User: The target is a fungal bis(5'-adenosyl)-triphosphatase, with this sequence: MAAGAQVLKRPVYFGSFLVTSQVFYSTAYSFALVNLKPLLPGHVLVCPNRVVPRLKDLSTDEVTDLFLTVQKVSKVTEKIYKADSLNIAMQDGIAAGQSVPHVHIHIIPRHFQDLPQEDQIYTMLESQDGDLGRNYLEAQHPAVTENGARPKFPTVHPDAERKPRSEETMAEEAKWLAGCMGEGEEGKGRL

The starting design is a 64-residue minibinder: NISNLTKKEREEAKEEIEERLMILYDIKDEIKEAGNTPENREKIKEVILASWPLQMILHELQQQ

What site does it occupy?

Advisor: Binder helix 1 lies along the target helix carrying R134 and L137. Binder helix 2 crosses target I94 and the loops bearing Q98 to P101 and Y13 to S16. All structures and binding effects here are computed predictions, not laboratory measurements. Changes are always in the binder, and residues numbered above 64 are always the target's.

User: What do I48E and M56Y do in helix 2?

Advisor: I48 rests on target I94, and M56 on P101. The pair is predicted to be neutral, so the starting design remains the current lead. E48 reaches S99 but sits near the similarly charged D131, while Y56 finds no stable partner. Neither original contact seems essential.

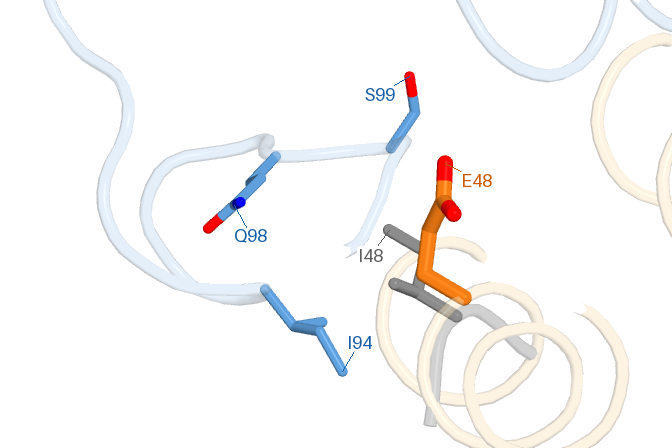
I48E beside target I94, Q98 and S99, with the old side chain gray, the new one orange and target residues blue. Throughout, dashed lines are the polar contacts of just the one model drawn; only those that persist from model to model count as bonds in the text.

User: And M22A with D29A, in helix 1?

Advisor: M22 touches target L137 and E138, while D29 forms a salt bridge with R134 close to the acidic D131. Predicted affinity is essentially unchanged. Both alanines only graze the target; relief of charge repulsion may offset the lost contacts.

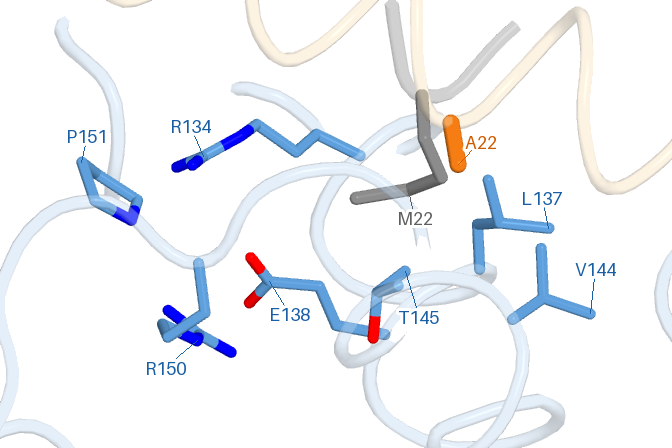
M22A near target L137, E138 and V144.

User: What about W52M and H59T?

Advisor: W52 sits among target P53, I94, Q98 and P101, and H59 against target G15, S16 and V51. Each hydrogen-bonds to the target backbone. This candidate is predicted to be neutral. Both bonds disappear, but M52 still covers I94 and P101, T59 touches target G15, and binder Q62 gains a hydrogen bond to target Y13, perhaps compensating.

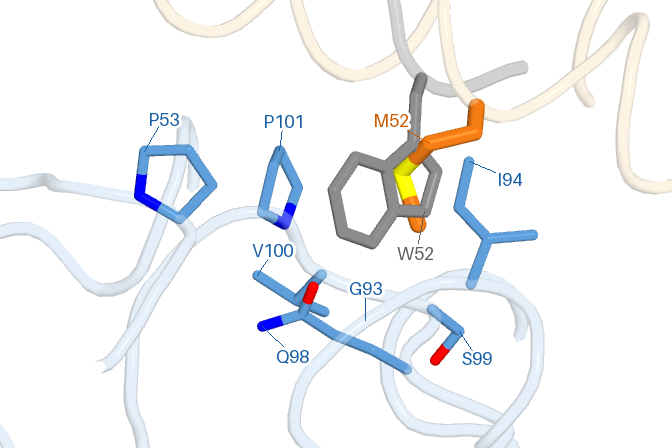
W52M among target I94, Q98, S99 and P101.

User: How do E30M and Q55L fare?

Advisor: E30 has no lasting contact, whereas Q55 touches target P101 and hydrogen-bonds to the S99 backbone. Neither gain nor loss is predicted. L55 keeps P101 and M30 reaches F153, so nonpolar contact may balance the missing bond.

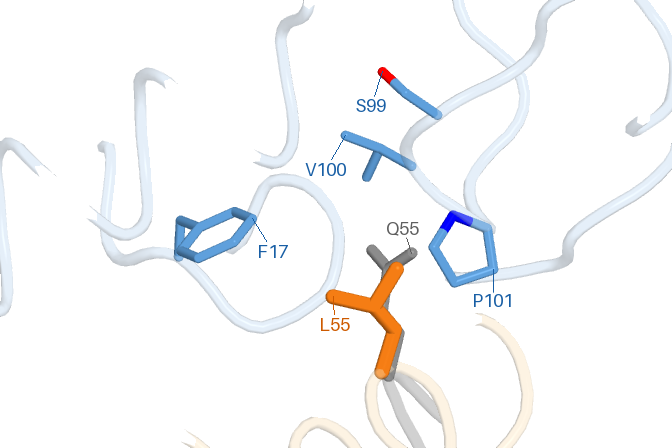
Q55L beside target F17, S99 and P101.

User: What happens with E30N and W52V?

Advisor: E30 lacks a partner, while W52 spans the patch around target I94 and P101. Predicted affinity decreases. The binder can no longer be placed reliably, so its contacts are unknown. Valine may be too short for a space that methionine could still serve, although E30N could contribute.

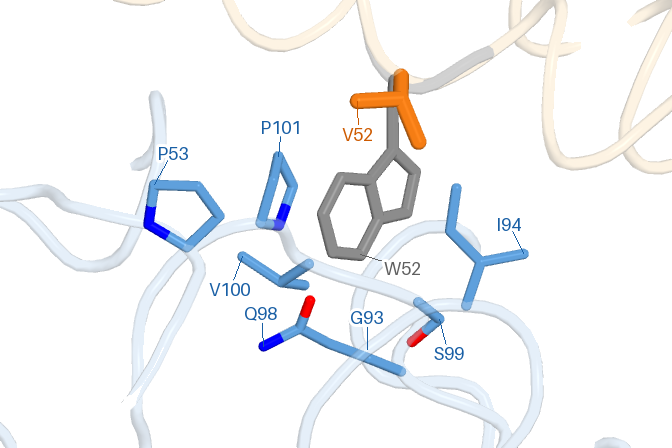
W52V with target P53, I94, Q98 and P101.

User: And E19D with Q55H?

Advisor: E19 makes no stable contact, and Q55 bonds to the target S99 backbone. The predicted effect is neutral. D19 forms a salt bridge with R150, and H55 lies against target F17 and P101, possibly an even exchange for the backbone bond.

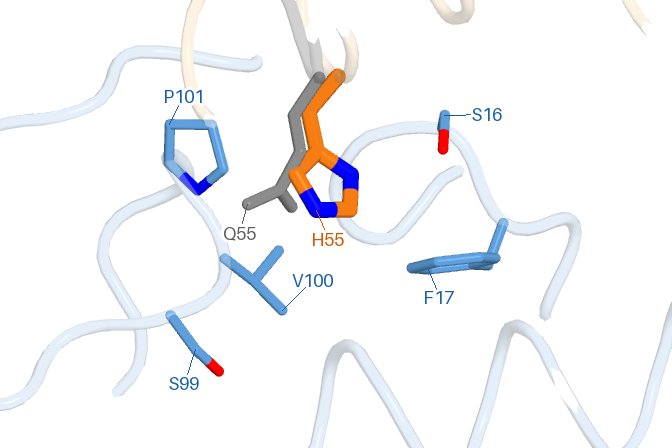
Q55H near target F17, S99 and P101.

User: What about I23T and D26E?

Advisor: I23 has no consistent partner, and D26 pairs with target R134. Predicted binding stays about level. T23 remains unengaged, and E26 loses the salt bridge, only brushing P154. Binder M22 picks up F153, which might make up the difference.

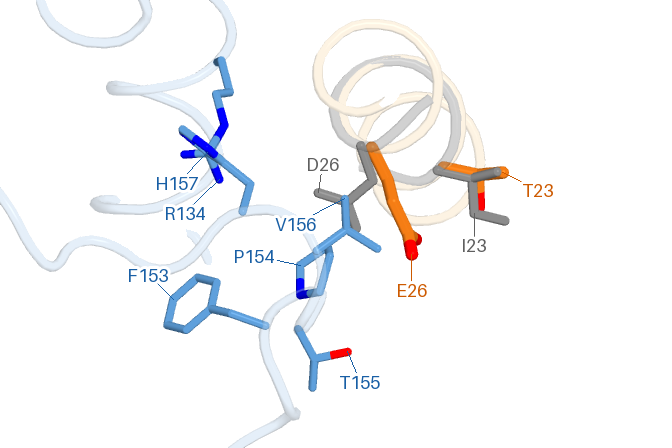
D26E and I23T with target R134, F153 and P154.

User: And L58N with Q63L, near the end of helix 2?

Advisor: L58 rests on target S16, and Q63 grazes target Y13. These changes are predicted to be neutral. N58 still meets target S16 and L63 holds no contact, suggesting that the small serine does not need a hydrophobic partner.

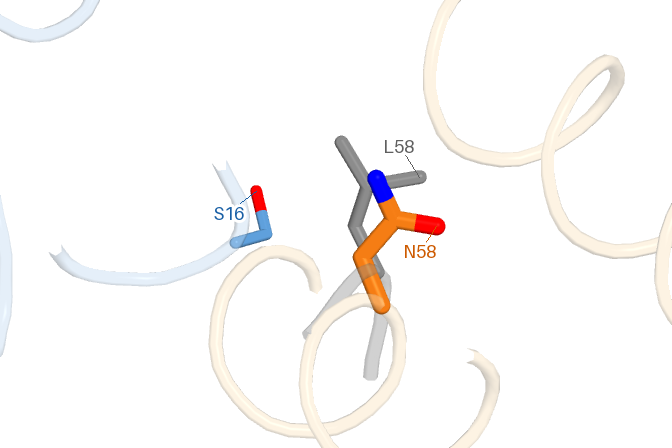
L58N beside target S16.

User: What do Y25F and K45Y do?

Advisor: Y25 lies on target G133, R134 and L137, with a backbone hydrogen bond to R134; K45 has no regular partner. The pair is predicted to strengthen binding, and this candidate becomes the current lead. F25 keeps the packing without the bond, while Y45 covers I94 and A95. Both rings plausibly suit these largely nonpolar surfaces, but their contributions cannot be separated.

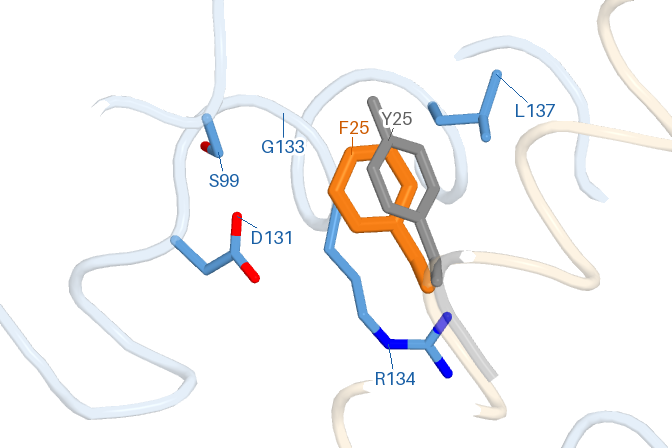
Y25F against target G133, R134 and L137.

User: How about E19A and E30R?

Advisor: In the current lead, E19 touches target V144 and R150, while E30 is unengaged. Predicted affinity holds steady, so neither change is kept. Neither new residue makes a lasting contact, and binder D26 loses a salt bridge to R150, suggesting that these R150 interactions matter little.

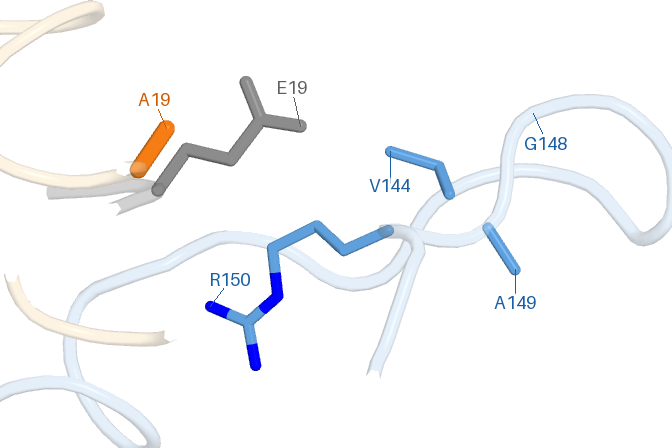
E19A near target V144 and R150.

User: And I23L with L58F?

Advisor: I23 now contacts target R150 and F153, and L58 meets target S16. The result is a predicted loss. L23 loses those contacts, while F58 stays on target S16. Lost packing or an awkwardly large ring could be responsible.

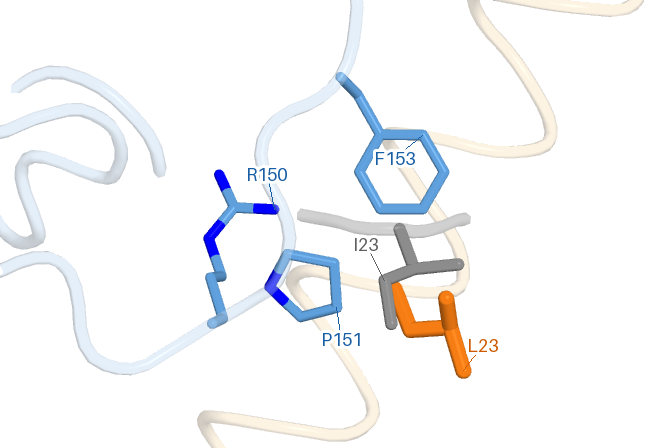
I23L beside target R150, P151 and F153.

User: What about H59Y and Q62H?

Advisor: H59 touches target Y13, S16 and V51 and bonds to the target G15 backbone. Q62 touches target Y13 and S16, bonding to the latter's backbone. Predicted affinity increases, and both changes join the current lead. Y59 trades its hydrogen bond for packing against target G15, H62 preserves the glutamine's contacts, and binder L21 and F25 gain L137 and S99, respectively. The two rings may cover the target loop more fully.

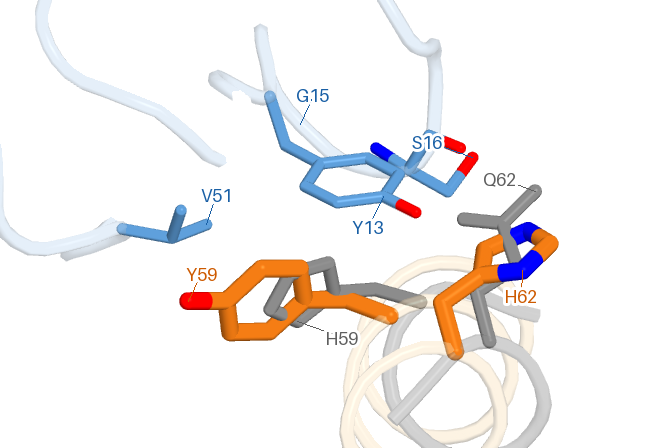
H59Y and Q62H against target Y13, G15, S16 and V51.

User: How do F25L and I27L fare?

Advisor: F25 spans target S99, G133, R134 and L137, while I27 has no stable contact. The pair is predicted to be deleterious. L25 retains only R134 and L27 stays unengaged, so the likely cause is losing a broad, flat ring over the surface that glycine leaves open.

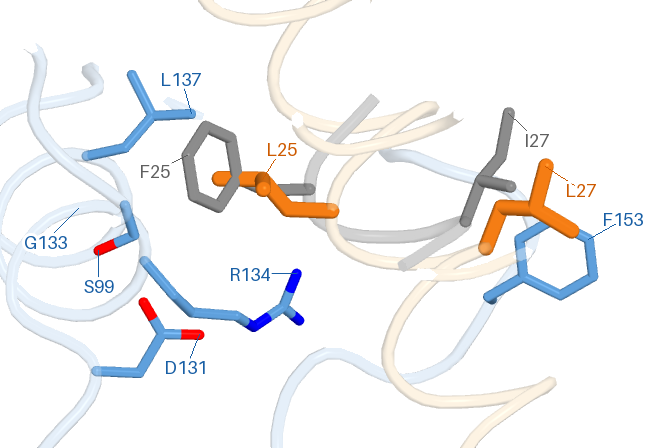
F25L and I27L with target S99, G133, R134 and L137.

User: And L21F with D29P?

Advisor: L21 leans on target L137. D29 hydrogen-bonds to Q128 and pairs with R134, close to D131. Predicted affinity decreases sharply, and no reliable binding arrangement emerges. Proline lacks the backbone amide hydrogen a helix needs and probably distorts helix 1, though the bulkier F21 may also interfere.

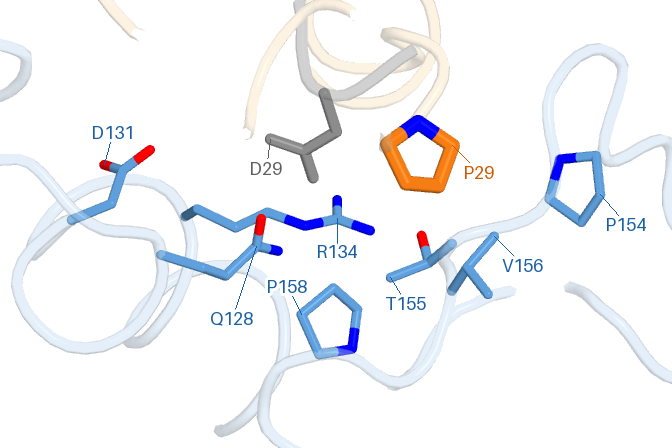
D29P overlaid on the earlier design's pose, near target Q128, D131 and R134.

User: What about I23W and E33N?

Advisor: In the current lead, I23 only skims target R150, and E33 skims V156. The candidate is predicted to be neutral and is not kept. Both replacements touch the same partners just as lightly, as might be expected at the interface rim.

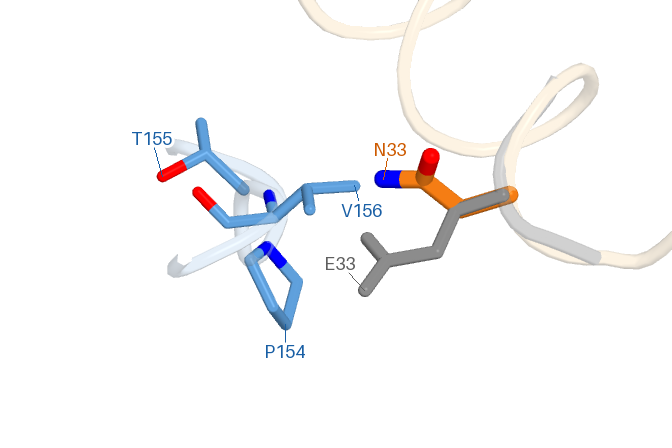
E33N near target P154, T155 and V156.

User: What do E18I and D29A do?

Advisor: E18 touches and hydrogen-bonds to target H141, while D29 engages Q128 and R134 beside the negative D131. These changes are predicted to be beneficial and enter the current lead. I18 nestles against L137, H141 and V144. A29 touches R134 and makes a backbone hydrogen bond with Q128. Wider hydrophobic contact and less repulsion may both help. D29A was neutral alongside M22A in the starting design, so its own share is uncertain.

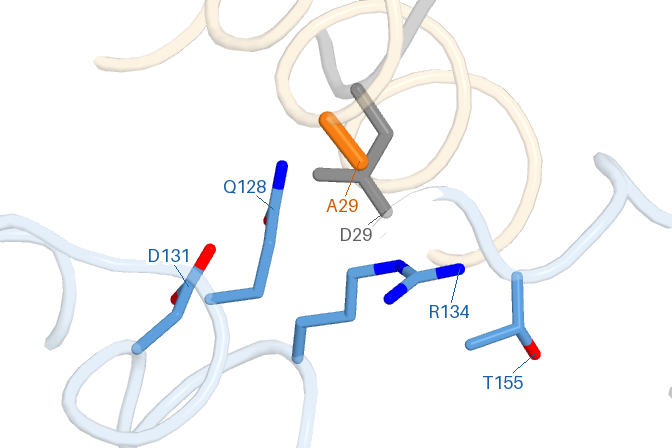
D29A beside target Q128, D131 and R134.

User: And F25Y with D26Q?

Advisor: F25 covers target G133, R134 and L137. D26 forms a salt bridge with R134, touches F153 and lies near the acidic E138. The pair is predicted to weaken binding. Y25 keeps the ring's contacts, but Q26 only brushes the target, and binder A29 loses R134. The salt bridge may matter more now that binder position 29 is uncharged, though the added hydroxyl could also carry a cost.

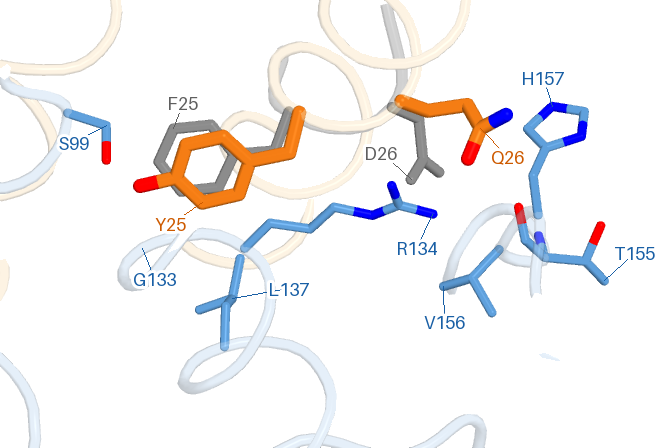
F25Y and D26Q with target G133, R134, L137 and H157.

User: Which design is best overall?

Advisor: The one carrying E18I, Y25F, D29A, K45Y, H59Y and Q62H, which shows a large predicted gain over the start and a confidently modelled interface. Its sequence is: NISNLTKKEREEAKEEIIERLMILFDIKAEIKEAGNTPENREKIYEVILASWPLQMILYELHQQ

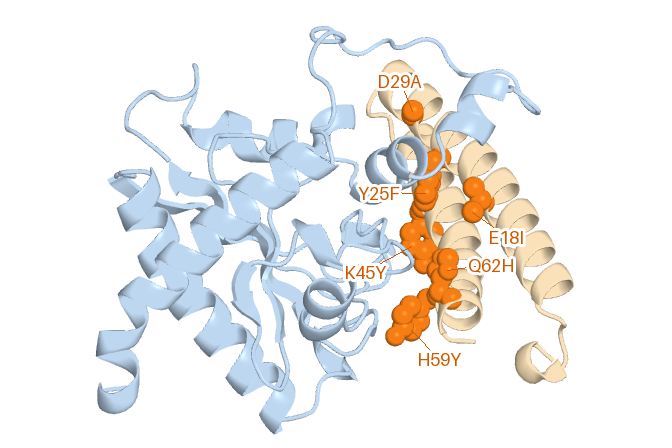
The whole final complex, with the target pale blue, the binder pale orange and side chains that differ from the start as orange spheres.

User: What does this target want from a binder?

Advisor: On binder helix 1, the predictions favor nonpolar side chains along target G133, L137 and V144: isoleucine at 18, methionine at 22 and phenylalanine at 25. Beside these, binder D26 and K28 complement target R134 and D131, with a small, uncharged residue at 29.

On helix 2, they favor aromatic rings: Y45 on target I94 and A95, W52 between I94 and P101, and Y59 and H62 on the target loop from Y13 to S16.

They argue against proline within helix 1, leucine at 25, valine at 52, combining I23L with L58F, and leaving target R134 without an acidic partner. Because the changes came in pairs, each single-position preference remains an inference.